Target: Excisionase family DNA binding protein from Microbacterium

Target sequence: MTRTAIGEVLPDILFVPEVAERLRRSVDSVRWLINTKQLKAAKLGGRVCVRSSDLEKFIEDAFAEAS

Starting nanobody sequence: QLQLQESGPGLVKPSETLSLTCTVSGGSDSSGITIYGWIRQPPGKGLEWIGHIIEGFSPKYNPSLENRVTISVDTSKNQFSLKLSSVTAADTAVYYCARGELNLQTGELRSYRGQGTLVTVSS

A model of the two together, with the target as the first chain:
Amino acid sequence: MTRTAIGEVLPDILFVPEVAERLRRSVDSVRWLINTKQLKAAKLGGRVCVRSSDLEKFIEDAFAEAS
Amino acid sequence: QLQLQESGPGLVKPSETLSLTCTVSGGSDSSGITIYGWIRQPPGKGLEWIGHIIEGFSPKYNPSLENRVTISVDTSKNQFSLKLSSVTAADTAVYYCARGELNLQTGELRSYRGQGTLVTVSS
Repeated sequence: MTRTAIGEVLPDILFVPEVAERLRRSVDSVRWLINTKQLKAAKLGGRVCVRSSDLEKFIEDAFAEAS
Repeated sequence: QLQLQESGPGLVKPSETLSLTCTVSGGSDSSGITIYGWIRQPPGKGLEWIGHIIEGFSPKYNPSLENRVTISVDTSKNQFSLKLSSVTAADTAVYYCARGELNLQTGELRSYRGQGTLVTVSS
């Protein structure tokens, strides 16, 4: 489990709807990012999931690319 | 229009903890992913990244400082803070708070930085 500085505890694994909420993008957009290999994902019990650390790196890379 | 303002003591004794608060004021702009950060500029030197928090994630710190630094966010007060422990004269610098907002759909980044506050570490 990943802890935030504001006291919120993030799950280590997020499913697509949770990823969409965190990225402020649609579920379809998140699936597109995964299908195009822009966001690293895996499967857990047949469901697509994303490690919290991989999501954080994706966001960090996006900030770096935009700057 | 968002504005950032650093506040805190301008003079800190060696070995003590430097503590700064950044207050965010102005309009509402929660359309993107928010990052909060601290940077500093020692006299006669370039800007140095201290650390940042991406909203919803754990803080990340400059490896050279990571054992001494804590960044936190208080969204109820529209504030975020920096604590740097065990300071020495090398920590004398102008400290800036910063906020970025990234729209992942458009790729647009909006950046805000405070005016800076000088913190001197001296006996």

All structures here are computed, so every effect on binding is a prediction rather than a measurement.

## Variant 1: S30N

Q: The template, meaning the best design so far, is initially the starting nanobody. Its S30, in CDR1, makes a backbone hydrogen bond to target R24. Is predicted binding impaired by S30N?

A: No, it's preserved, and the template stays as it is. N30 makes the same bond, probably because a backbone contact depends little on the side chain.

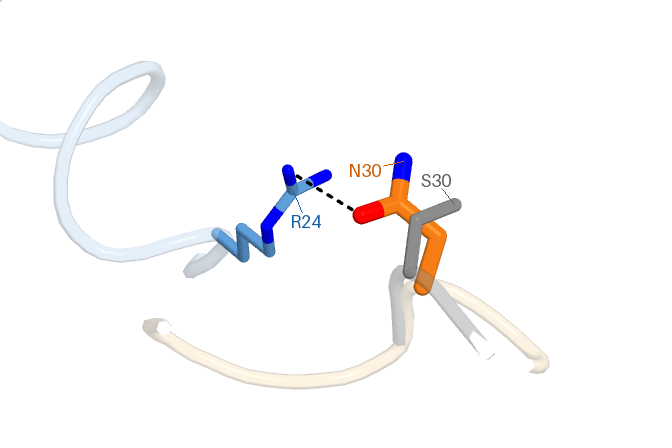
S30N beside target R24, with the old side chain in gray, the new one in orange and the target in blue. Throughout, dashed lines are the polar contacts of just the one model drawn; the text goes by what most predictions agree on, which may be fewer bonds.

## Variant 2: K60Q

Q: Binder K60, in CDR2, rests against target E60 and forms a salt bridge with it. Is the K60Q variant expected to hold the target more tightly?

A: Seemingly not; its modelled grip stays similar, and K60 remains. Q60 hydrogen-bonds to target E56 and E60, which may make up for the lost charge pairing.

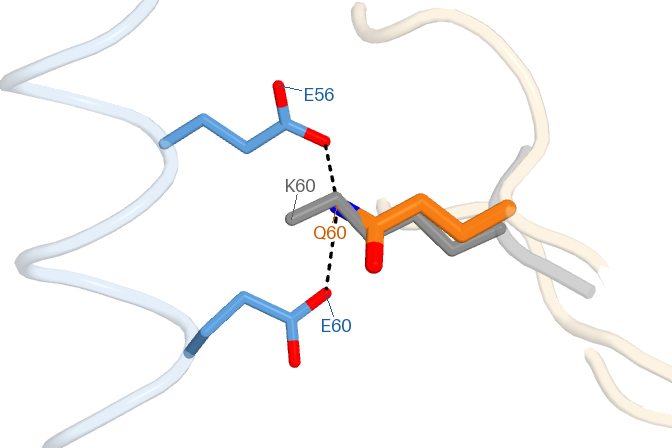
K60Q with target E56 and E60.

## Variant 3: L109I

Q: Binder L109, in CDR3, lies against target F63, A66 and S67. Could you please tell me whether L109I loses or gains affinity relative to the template?

A: It loses predicted affinity. No reliable pose emerges, so its contacts are unknown. Isoleucine is similarly hydrophobic but branches closer to the backbone, suggesting that shape matters here.

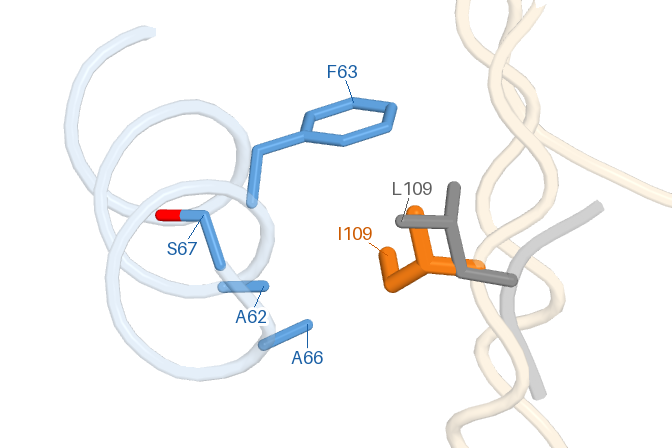
L109I with target A62, F63, A66 and S67.

## Variant 4: I54T

Q: Binder I54, in CDR2, presses on target I59 and E60. How does I54T stack up against the template on binding?

A: Behind it, in the prediction, and its placement on the target is uncertain. The smaller, more polar threonine probably covers target I59 less well.

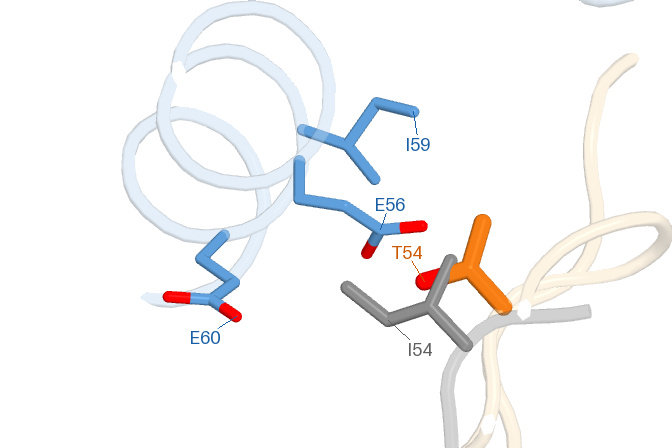
I54T with target E56, I59 and E60.

## Variant 5: I33F

Q: Binder I33, in CDR1, touches the target's helical residues L23 and I59. Is predicted binding impaired by I33F?

A: Yes, impaired. The model yields no dependable pose, but a rigid aromatic ring may be too bulky for the space that isoleucine fills.

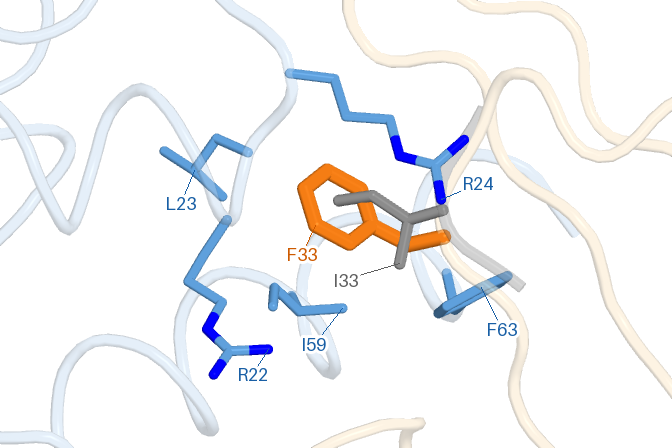
I33F with target R22, L23, R24, I59 and F63.

## Variant 6: S30P/P59R

Q: Binder S30 has its backbone bond to target R24, while binder P59, in CDR2, has no steady contact. Is the S30P/P59R variant expected to hold on more tightly?

A: Seemingly not; its computed grip stays similar, and neither swap is kept. P30 retains the backbone bond. R59 lies against target A5 and hydrogen-bonds to its backbone, but binder K60 loses its salt bridge to target E60. Gain and loss may cancel, though the swaps' separate effects are unknown.

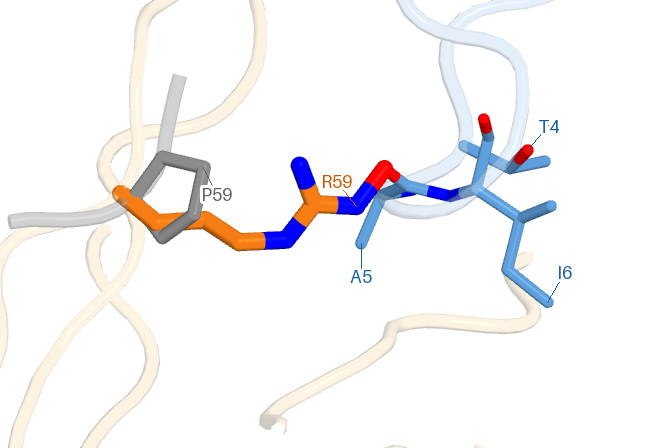
P59R with target T4, A5 and I6.

## Variant 7: L102Y

Q: Binder L102, in CDR3, sits on target A62 and F63. Would you kindly say whether L102Y loses or gains affinity relative to the template?

A: It is predicted to lose affinity, and its bound position is unclear. One possibility is that tyrosine's hydroxyl finds no partner on this nonpolar stretch of helix.

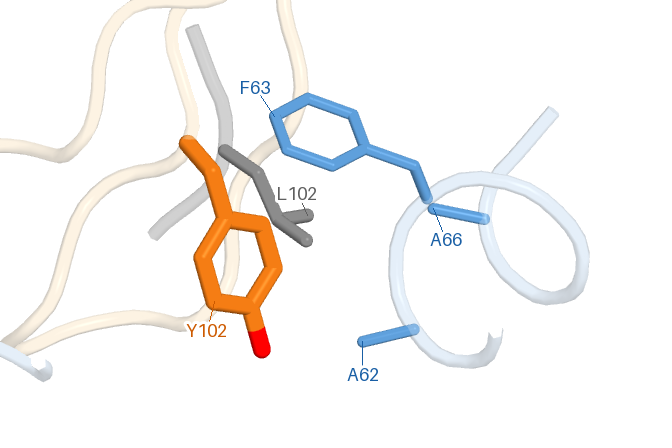
L102Y, laid onto the template's pose, with target A62, F63 and A66.

## Variant 8: L102W

Q: Tryptophan now replaces the same leucine over target A62 and F63. How does L102W stack up against the template on binding?

A: Roughly level in the prediction, so L102 stays. W102 keeps those contacts and reaches target F58 and I59. Elsewhere, binder H52 meets target E60 and binder E55 meets target I6, while binder Q105 leaves target R25 and binder L109 leaves target S67. A large, mostly nonpolar ring seems to fit, so size alone is unlikely to explain the tyrosine result.

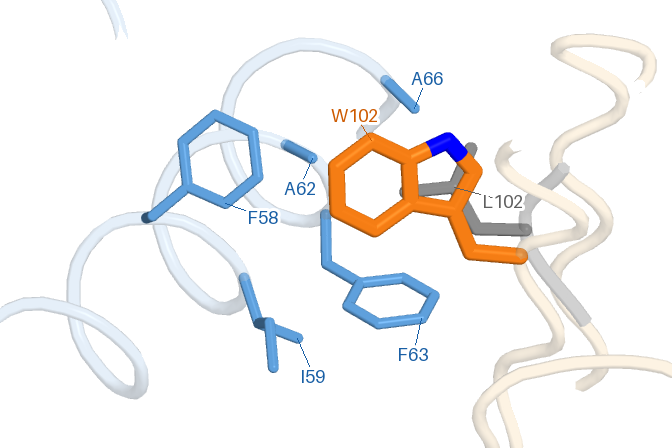
L102W with target F58, I59, A62, F63 and A66.

## Variant 9: G100I

Q: Binder G100, in CDR3, only grazes target F63. Is predicted binding impaired by G100I?

A: Yes, impaired, with no trustworthy pose to inspect. Isoleucine may crowd its neighbours, or the loop may need a backbone shape that glycine adopts more easily.

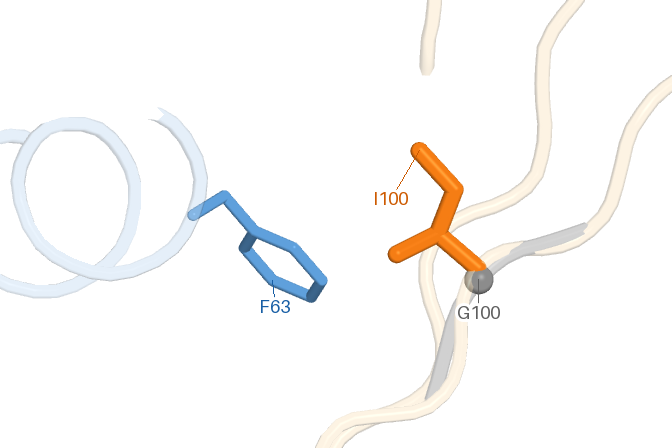
G100I, laid onto the template's pose, with target F63.

## Variant 10: H52K

Q: Binder H52, in CDR2, makes only marginal contact with target E60. Is the H52K variant expected to hold the target more tightly?

A: Seemingly yes; its predicted grip tightens, and it becomes the template. K52 also just brushes target E60, so the contacts don't explain the gain. Attraction between the positive lysine and the negative glutamate is a plausible cause.

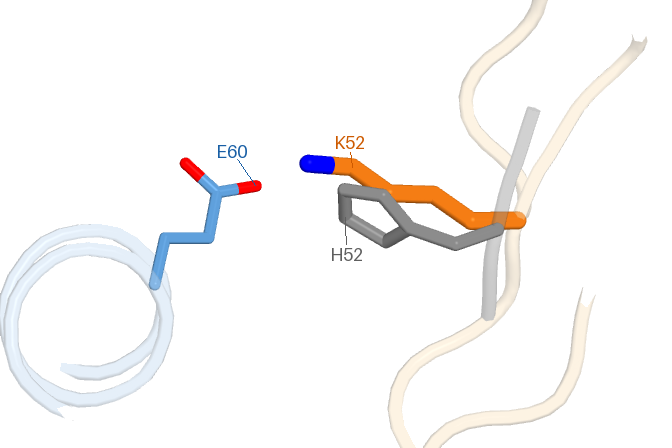
H52K with target E60.

## Variant 11: L102Q

Q: In the new template, binder L102 still covers target A62 and F63. I'd be grateful to know whether L102Q loses or gains affinity.

A: It loses a great deal of predicted affinity and has no reliable pose. Together with the tyrosine and tryptophan results, this suggests that the patch tolerates bulk better than a polar tip.

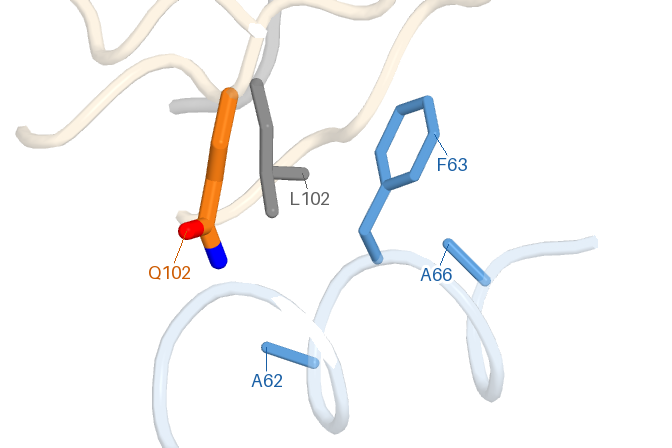
L102Q with target A62, F63 and A66.

## Variant 12: F57Y

Q: Binder F57, in CDR2, nestles among target L10, L55, E56 and I59. How does F57Y stack up against the template on binding?

A: Behind it, as computed. The pose is too uncertain to give new contacts, but burying an added hydroxyl in this largely hydrophobic pocket is probably costly.

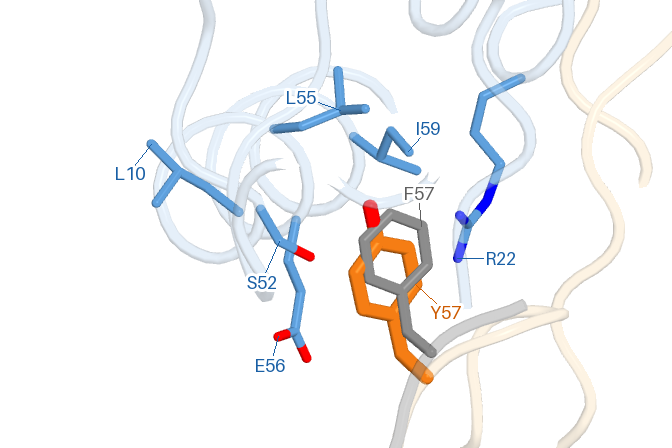
F57Y with target L10, R22, S52, L55, E56 and I59.

## Variant 13: I35M

Q: Binder I35, in CDR1, leans on target F63. Is predicted binding impaired by I35M?

A: Not at all; it's enhanced, and I35M joins H52K in the template. M35 still touches target F63. Binder L104 gains a backbone hydrogen bond to target R25, while binder F57 loses touch with target L10. The flexible, unbranched methionine may fit the ring of F63 more comfortably.

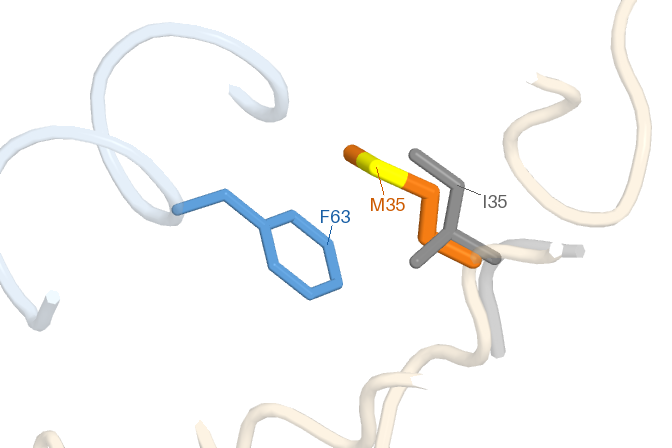
I35M with target F63.

## Variant 14: G107K

Q: Binder G107, in CDR3, scarcely reaches target A66. Is the G107K variant expected to hold on more tightly?

A: Seemingly not; its modelled grip stays similar, so G107 remains. K107 hardly touches target A66 either, and probably points into solvent. Binder L104 loses its backbone bond to target R25 at no evident cost.

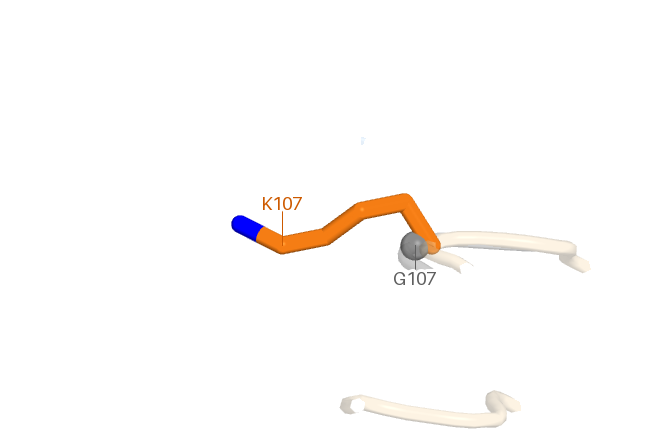
G107K, with no target residue near enough to be drawn.

## Variant 15: G32L/F57T

Q: Binder G32, in CDR1, skims target R24. Binder F57 contacts target L55, E56 and I59 and shares a backbone-to-backbone hydrogen bond with target A5. Could you please tell me whether G32L/F57T loses or gains affinity relative to the template?

A: It loses predicted affinity. L32 still only skims target R24, and T57 keeps just target E56 and I59. Binder I33 and I54 come away from target I59, and binder G56 loses a backbone bond to target R22. In exchange, binder I54 meets target F63 and binder S58 hydrogen-bonds to target E56. Removing the ring probably underfills the pocket, but neither swap is tested alone.

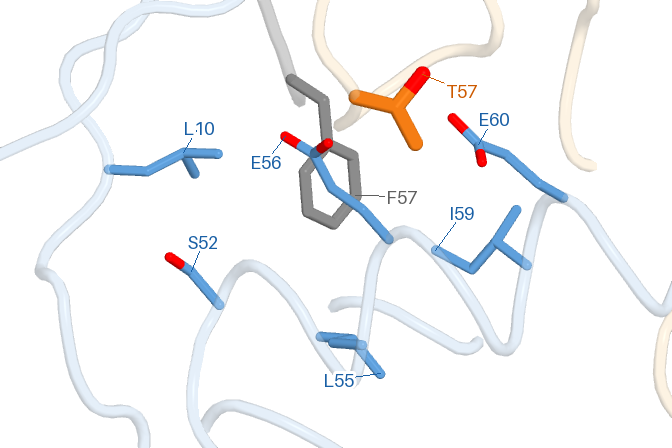
F57T with target L10, S52, L55, E56, I59 and E60.

## Variant 16: G32F/K60R

Q: Binder G32 lightly touches target R24, while binder K60 rests on target E56 and forms salt bridges with target E56 and E60. How does G32F/K60R stack up against the template on binding?

A: Ahead of it in the prediction, and both swaps enter the template. F32 stays marginal to target R24, and R60 keeps its packing and salt bridge with target E56 only. Binder F57 gains contact with target L10 and R22, while binder L104 loses its backbone bond to target R25. Better seating of F57 may account for the gain, which cannot be assigned to either swap.

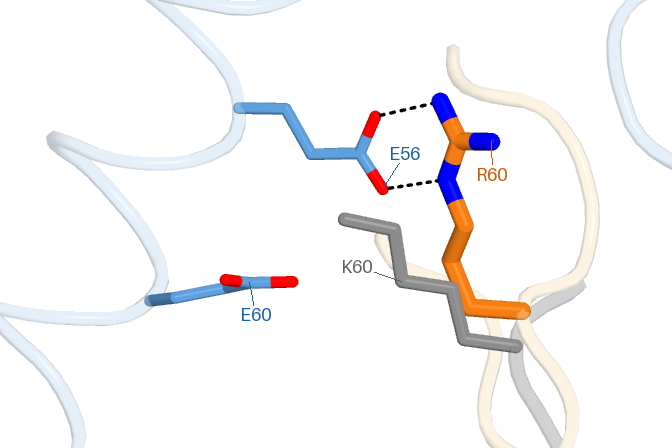
K60R with target E56 and E60.

## Variant 17: F57Y

Q: Binder F57 now touches target L10, R22, S52, L55, E56 and I59, and its backbone bonds to that of target A5. Is predicted binding impaired by F57Y in this template?

A: Yes, severely impaired. Y57 keeps the backbone bond but lies against only target L10 and E56, and binder Q105 loses contact with target R25. The hydroxyl seems to stop the ring from settling into the pocket.

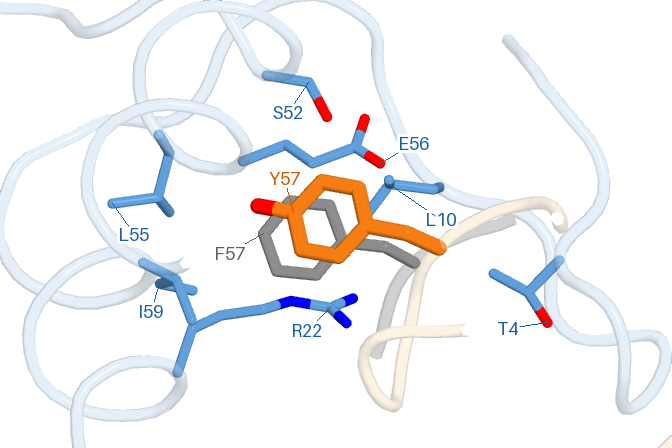
F57Y with target T4, L10, R22, S52, L55, E56 and I59.

## The best design

Variant 16 ranks highest. It carries G32F/I35M/H52K/K60R and is predicted to bind far better than the starting nanobody, with a confidently modelled interface.

Final sequence: QLQLQESGPGLVKPSETLSLTCTVSGGSDSSFITMYGWIRQPPGKGLEWIGKIIEGFSPRYNPSLENRVTISVDTSKNQFSLKLSSVTAADTAVYYCARGELNLQTGELRSYRGQGTLVTVSS

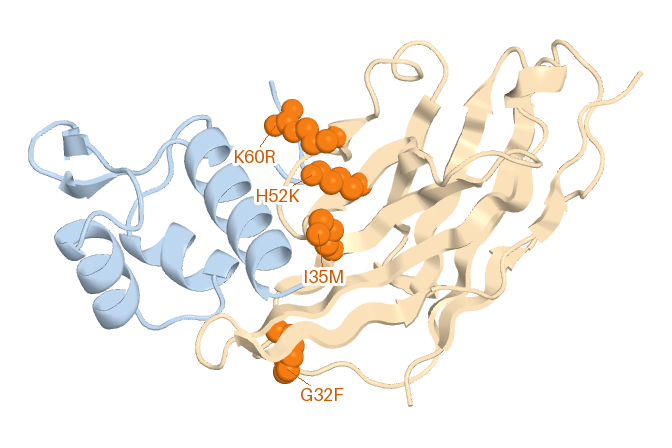
The whole final complex, with the target in pale blue, the binder in pale orange and the side chains that differ from the start as orange spheres.

## What the target wants

The predictions favor well-fitted hydrophobic side chains against the target's helices. On the binder, that means phenylalanine at 57 beside target L10, L55 and I59, and isoleucines at 33 and 54 over target I59. Around target F63, they favor methionine at 35, leucine at 109, and leucine or tryptophan at 102.

Positive side chains appear to suit the target's nearby glutamates: in the final model, binder K52 forms a salt bridge with target E60, and binder R60 with target E56. Glutamine at binder position 60 does about as well as lysine, however, so charge there seems optional. Binder positions 30 and 107 tolerate the swaps tried.

The predictions argue against tyrosine at binder position 57, and probably against removing that ring. They also disfavor tyrosine or glutamine at 102, threonine at 54, phenylalanine at 33, and isoleucine at 100 or 109.